The site on this DUF3077 domain-containing protein poses a problem of mixed chemistry. Its helices expose leucine, valine and alanine side chains that favor a nonpolar partner, but aspartates and arginines lie among them, and a binder has to cover the former while accommodating the latter. Nothing here rests on binding measurements: every structure and outcome is a computed prediction.

Target sequence: MFEKRSQPPSTFEVAATMAAIESLHGTLSMARALVVTGRAIDLAGLDREAARLCAAVACLPGDSGRALLDPLQTLTREVDLLTGCMPRP

Starting binder sequence: HKKKRDKKKKKGRKLMARIQEMVSEYKEIKAREEEEKGHHHHGKNKQTLKILKILLKILQEYVEILNDDDEDDEEVEELRRLFREFLEEAEDDD

This is the structural model for those sequences.
Amino acid sequence: MFEKRSQPPSTFEVAATMAAIESLHGTLSMARALVVTGRAIDLAGLDREAARLCAAVACLPGDSGRALLDPLQTLTREVDLLTGCMPRP
Amino acid sequence: HKKKRDKKKKKGRKLMARIQEMVSEYKEIKAREEEEKGHHHHGKNKQTLKILKILLKILQEYVEILNDDDEDDEEVEELRRLFREFLEEAEDDD
Repeated sequence: MFEKRSQPPSTFEVAATMAAIESLHGTLSMARALVVTGRAIDLAGLDREAARLCAAVACLPGDSGRALLDPLQTLTREVDLLTGCMPRP
Repeated sequence: HKKKRDKKKKKGRKLMARIQEMVSEYKEIKAREEEEKGHHHHGKNKQTLKILKILLKILQEYVEILNDDDEDDEEVEELRRLFREFLEEAEDDD
């Protein structure tokens, strides 16, 4: 049989998505620590990582993404913190 | 009675309009970034952070709409399709 999409994603897929959010958060937290100590950072590719995260969430069934709302808000807060720490001329 | 139904539909269209507006802003930032290709100033990092925030806000709005207990709404299905199309476009840019 070829019905490979009849079943919603498992709890494993939700956990993998959560892990991706945590990984991105850790990367941003490290970047912020480097900026605070005057070290150069390179954020290239993080927009692509965020787009992939969006794609993963879009593949989750109905309300299974509800658990992701708090982690997503935390991630957005880290982006704001890093933005505020970025060097100005 | 009609006010309740109209209110719910108005909320859904308002959220869809916000997401499309954020998608338009995302595309403008990406287009501007392509014009500045060849520079590796920290301004590139700031553009990446702006894009990151926009994508995360779109994602939060999407998740909030799905949590709104409106499972068979044709507008939610349209939003889901639009969101997937946007993501495919974002992954496909060089």

The starting minibinder has 94 residues and lays its second helix along the site, supported by its third. Substitutions always refer to the binder, and each variant is built on, and compared with, the best design so far.

## Variant 1

L49W and Q60T, both in helix 2, leave predicted affinity about the same. Binder Leu49 sits among target Leu43, Leu82, Thr83 and Met86; tryptophan keeps these neighbors and also reaches Val79. Threonine at 60 retains the hydrogen bond to target Thr76 but gives up glutamine's packing against Leu69, Leu72 and Gln73. Gains and losses may cancel, and the starting design stays.

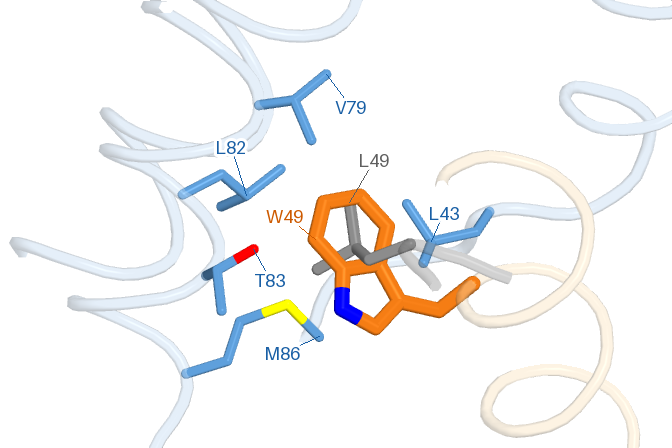
L49W beside target Leu43, Val79, Leu82, Thr83 and Met86, with the old side chain gray, the new one orange and target residues blue. Each close-up shows one of several predicted models, with close polar atoms joined by dashes; the text goes by what most predictions agree on, which may be fewer bonds.

## Variant 2

E33R, G43L and L59A together are expected to enhance affinity. In helix 1, Glu33 has no lasting target contact, whereas arginine forms a salt bridge with target Asp47. In helix 2, alanine at 59 keeps target Leu72 but lets go of Leu53, Cys54 and Val57, and the new Leu43 finds no steady partner. Charge pairing, or a closer fit over the small alanine, could explain the gain. All three substitutions carry forward.

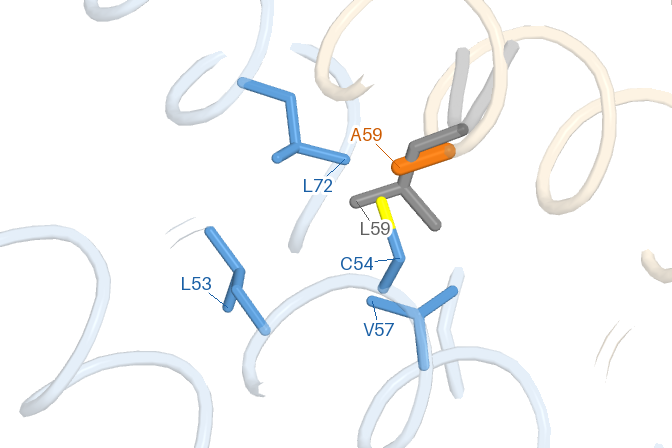
L59A with target Leu53, Cys54, Val57 and Leu72.

## Variant 3

With L56N, V63I and R84F, the ranking hardly moves. Asparagine at 56 meets target Leu75 as leucine does. Isoleucine at 63 turns valine's glancing contacts into packing against target Val57, Gly65, Leu68 and Leu69, and phenylalanine at 84, in helix 3, settles onto Ala58 and Cys59, which arginine only grazes. The cost of putting a polar amide against a leucine may offset the added packing. None is kept.

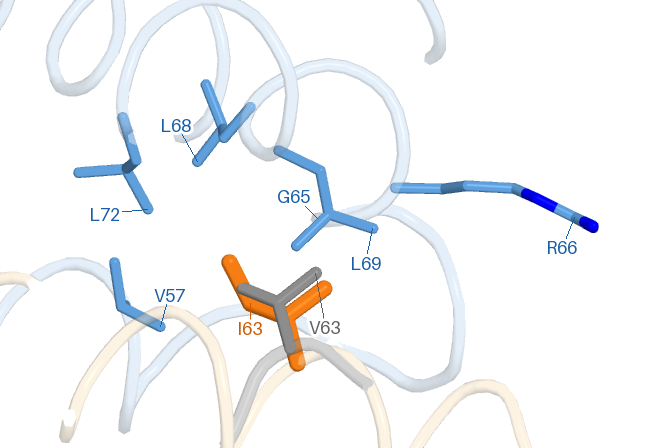
V63I with target Val57, Gly65, Arg66, Leu68, Leu69 and Leu72.

## Variant 4

The predicted effect of H42D and I51L, both in helix 2, is positive. Aspartate at 42 just brushes target Pro87, where histidine has no steady contact, and residue 51 lies against target Asp47 before and after. The contacts do little to explain the gain, though leucine generally suits a helix better than beta-branched isoleucine. This becomes the best design so far.

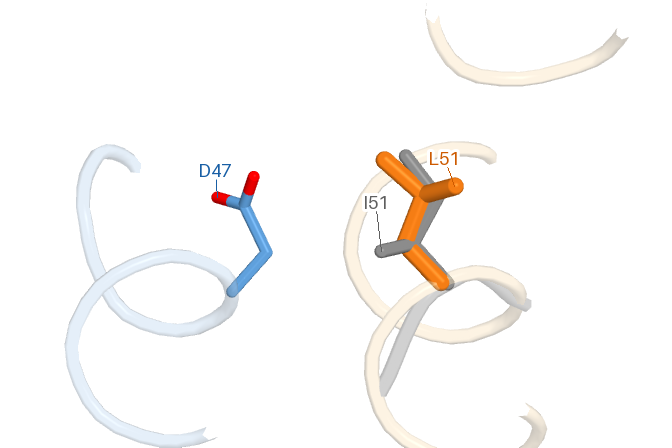
I51L next to target Asp47.

## Variant 5

R33Y, V63A and L66P give a far poorer predicted binder. Tyrosine at 33 loses the salt bridge to target Asp47. Ala63 lies against target Gly65 and Leu69, with a backbone hydrogen bond to Arg66, and Pro66 meets target Asp63, where leucine only skims Gly62. Proline lacks the backbone NH that a helix needs, so distortion of helix 2 is a plausible cause; binder Leu52 also slips from target Leu28 and Ala50. The variant is dropped.

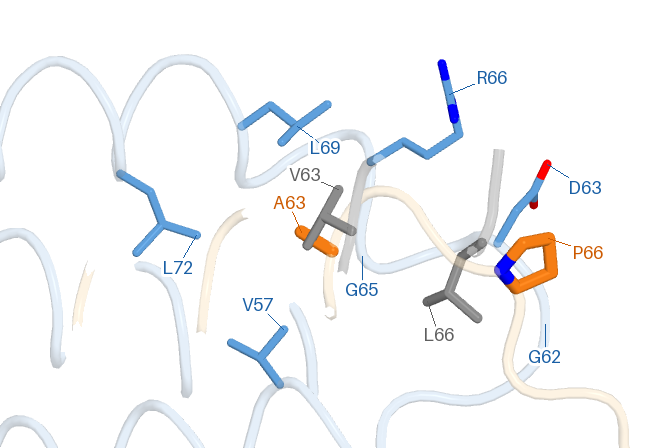
V63A and L66P with target Val57, Gly62, Asp63, Gly65, Arg66, Leu69 and Leu72.

## Variant 6

R33E and L51I, which restore two starting residues, rank far worse. Glutamate replaces the salt bridge with a negative charge close to target Asp47, although binder Lys30 now pairs with that aspartate. Isoleucine at 51 still touches Asp47, but binder Thr48 no longer does. Repulsion and a poorer local fit may both contribute, and Arg33 and Leu51 stay.

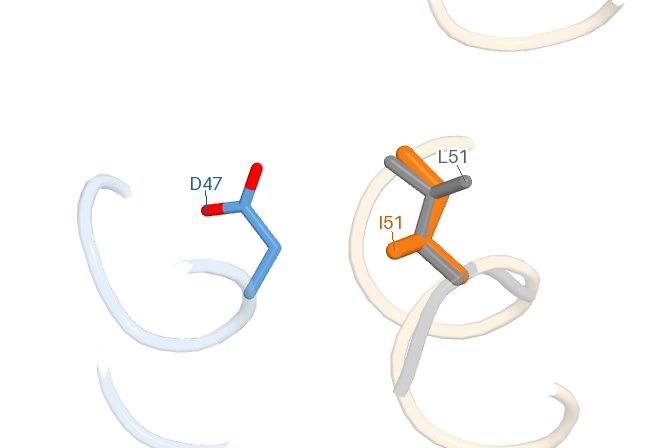
L51I next to target Asp47.

## Variant 7

K46L, L52I and L87F produce a better predicted binder. Early in helix 2, Lys46 scarcely reaches target Pro89, while leucine rests on both Met86 and Pro89, a good nonpolar match. Isoleucine at 52 keeps target Leu46, Asp47 and Ala50 but releases Leu28 and Val79. In helix 3, phenylalanine at 87 adds target Ala58 to leucine's Cys54 and Ala55. Wider nonpolar coverage probably helps, and all three are retained.

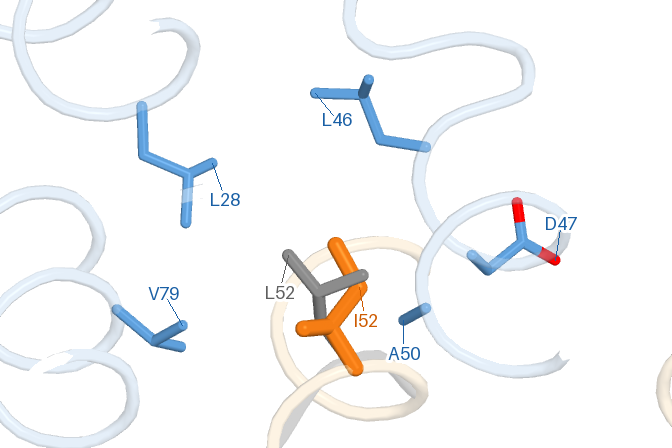
L52I with target Leu28, Leu46, Asp47, Ala50 and Val79.

## Variant 8

The combination of V63I, D69A, E91A and D94N is superior by the score. Isoleucine at 63 keeps target Leu69 and trades Arg66 for Val57 and Gly65. In helix 3, alanine at 91 forfeits glutamate's salt bridge with target Arg52, yet still packs against Ala51 and Arg52 and gains a backbone hydrogen bond to Arg48. In the loops, residue 69 stays clear of the target and Asn94 now grazes Arg48. V63I also appears in the neutral variant 3, so it cannot simply take the credit. All four carry forward.

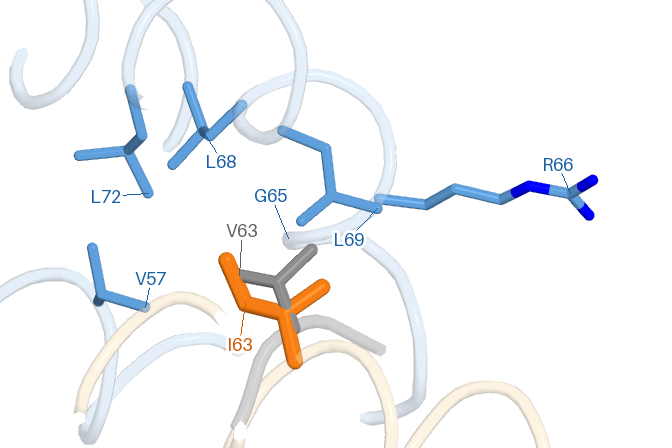
V63I with target Val57, Gly65, Arg66, Leu68, Leu69 and Leu72.

## Variant 9

N67A, R84Q and E89D make no appreciable difference to predicted affinity. Alanine at 67, late in helix 2, lies against target Arg66 just as asparagine does. Glutamine at 84 exchanges arginine's contact with target Cys59 for packing and a hydrogen bond at Ala58, bonding to its backbone. Residue 89 has no steady partner in either form. These positions seem tolerant, and nothing is adopted.

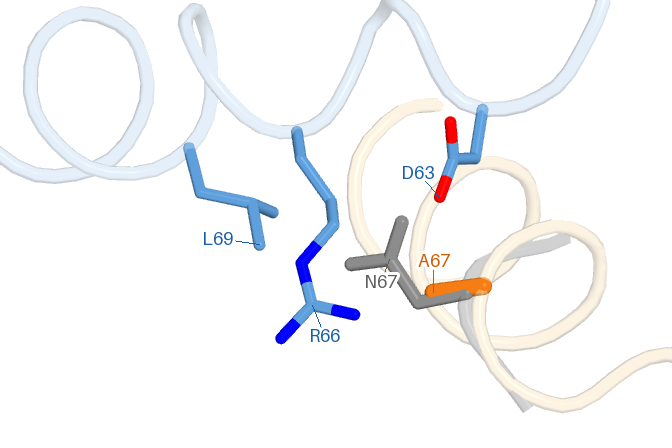
N67A with target Asp63, Arg66 and Leu69.

## Variant 10

For G12S, R80K and E88A, the predicted effect is neutral. In helix 3, Arg80 donates hydrogen bonds to the backbone of target Leu60 and Gly62, and lysine loses them. Binder Arg84 meanwhile bonds to the backbone of target Ala58, perhaps compensating. Residue 12 in helix 1 stays off the interface, and residue 88 remains at its margin. The best design so far stands.

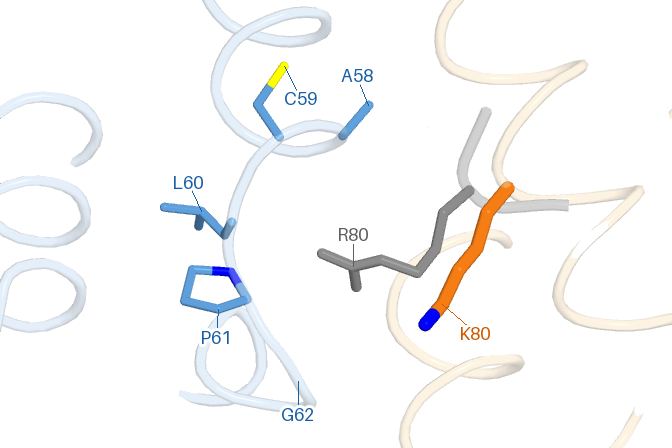
R80K with target Ala58, Cys59, Leu60, Pro61 and Gly62.

## Variant 11

K37G, Q60R and D93S rank level with the best design so far. Arginine at 60 gives up the hydrogen bond to target Thr76, but its long chain keeps Leu69 and Leu72 and adds Gln73. The loop substitutions alter little: residue 37 has no steady contact, and residue 93 only brushes target Arg48. The bond to Thr76 appears replaceable, but the variant is not kept.

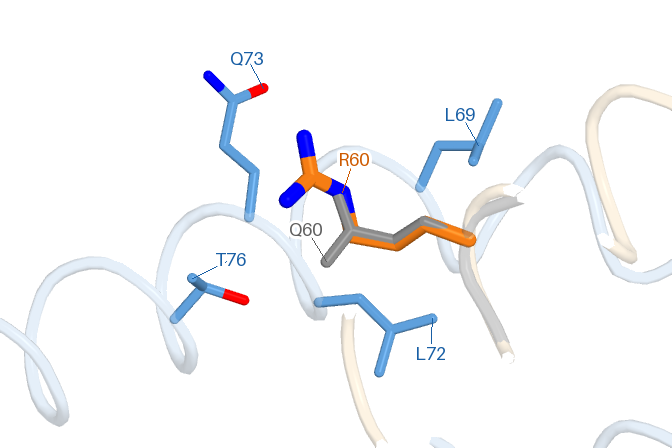
Q60R with target Leu69, Leu72, Gln73 and Thr76.

## Variant 12

L46F, Y62F, A90K and A91W are expected to reduce affinity. Phenylalanine at 46 leaves target Met86 and Pro89 for Thr83. At 62, removing the hydroxyl preserves packing on target Val57 and Ala58 but loses the hydrogen bond to the Ala58 backbone. Lys90 gives up a faint contact with target Ala51, and Trp91 only grazes Arg52, without alanine's close packing or backbone bond. The rings at 46 and 91 may be too bulky. All four are discarded.

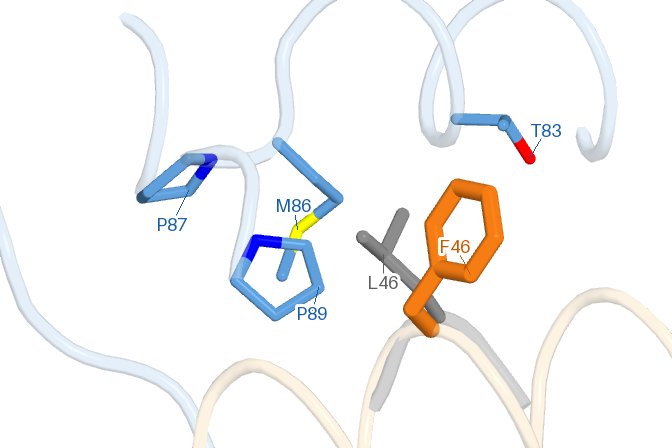
L46F with target Thr83, Met86, Pro87 and Pro89.

## Variant 13

The predicted effect of L46R, L49F and L51Y is strongly negative. Arginine at 46 bonds to the backbone of target Met86, but abandons leucine's nonpolar packing and brings a positive charge near target Arg88. Phe49 loses target Val79, while Tyr51 still touches Asp47. Binder Asp42 and Leu43 also lift off target Pro87 and Pro89, suggesting that this end of helix 2 is unseated. The leucines stay.

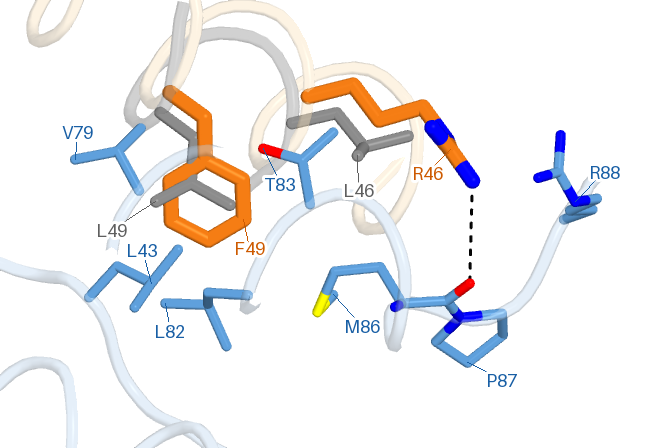
L49F and L46R with target Leu43, Val79, Leu82, Thr83, Met86, Pro87 and Arg88.

## Variant 14

R33N, L49A, L55G and D92E leave predicted affinity essentially unchanged. Asn33 loses the salt bridge to target Asp47, Ala49 only skims the patch that leucine covers, and Gly55 gives up target Ala50 and Ala51. Residue 92 grazes target Arg48 either way. The contacts do not explain this tolerance, but it suggests that losing the salt bridge is not enough to account for variants 5 and 6. The variant is set aside.

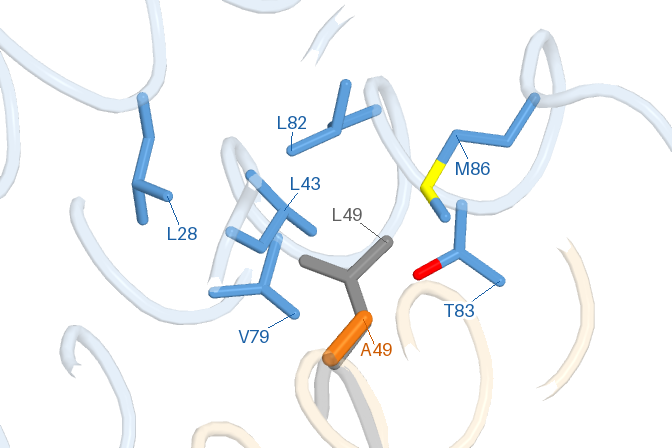
L49A with target Leu28, Leu43, Val79, Leu82, Thr83 and Met86.

## Variant 15

With L49H, L51Y, K53H and R84K, the design is markedly inferior by the score. His49 hydrogen-bonds to target Thr83 but loses Val79, placing a polar ring on a largely nonpolar patch. Histidine at 53 reduces lysine's salt bridge with target Asp80 to a hydrogen bond and leaves Thr76. Tyr51 and Lys84 keep their respective target neighbors, Asp47 and Cys59. Binder Leu46 comes away from target Met86 and Pro89, which may contribute to the decline. None carries forward.

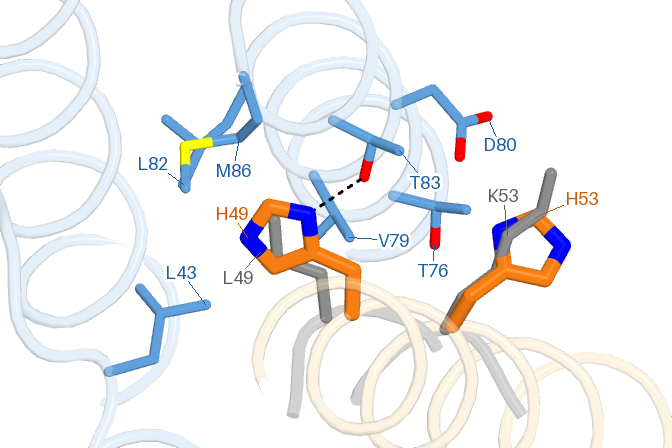
L49H and K53H with target Leu43, Thr76, Val79, Asp80, Leu82, Thr83 and Met86.

## Variant 16

L49R, L51V and L66M make a poorer predicted binder. Arg49 trades target Val79 for a hydrogen bond to Thr83, and binder Leu46 again loses target Met86. Val51 stays against target Asp47, and Met66, like leucine, hardly reaches Gly62 and Asp63. A charge among nonpolar groups, or beta branching at 51, could be responsible. The variant is not adopted.

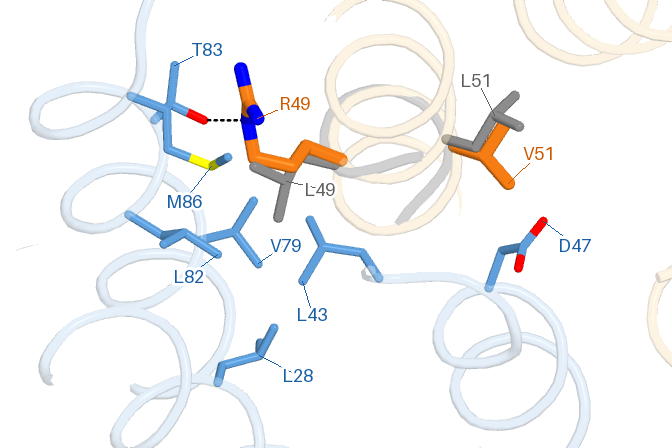
L49R and L51V with target Leu28, Leu43, Asp47, Val79, Leu82, Thr83 and Met86.

## The final design and what the predictions favor

The best design overall is variant 8, which includes the substitutions of variants 2, 4 and 7. It ranks far better than the start, and its interface is predicted with confidence.

Final binder sequence: HKKKRDKKKKKGRKLMARIQEMVSEYKEIKARREEEKGHHHDLKNLQTLKLIKILLKIAQEYIEILNDADEDDEEVEELRRLFREFFEEAADDN

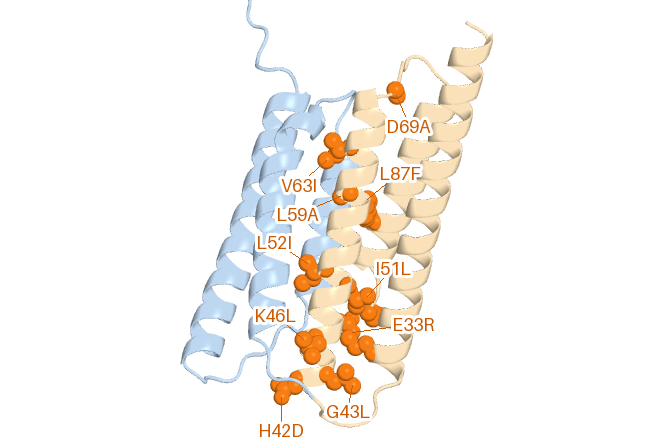
The final complex, with the target pale blue, the binder pale orange and side chains that differ from the start as orange spheres.

No substitution is tested alone, so these preferences are inferences. The predictions favor a nonpolar face on binder helix 2: Leu46 over target Met86 and Pro89, Ile52 against Leu46 and Ala50, a small Ala59 by Cys54, and Ile63 against Val57 and Leu69. Binder position 49 accommodates leucine, tryptophan or alanine, while histidine and arginine occur only in poorer variants. Leucine is preferred at 51, since every variant replacing it ranks worse. Helix 3 adds Phe87 over target Cys54 and Ala55, and a compact Ala91 against Ala51 and Arg52.

Around this face, the predictions favor keeping binder Lys53 paired with target Asp80 and Tyr62 bonded to the backbone of target Ala58. Binder Arg33 complements target Asp47 but appears dispensable, as do the hydrogen bonds from binder Gln60 and Arg80. The choices to avoid, judging by the poorer variants, are a negative charge at binder position 33, arginine or an aromatic ring at 46, a bulky residue at 91, and proline within helix 2.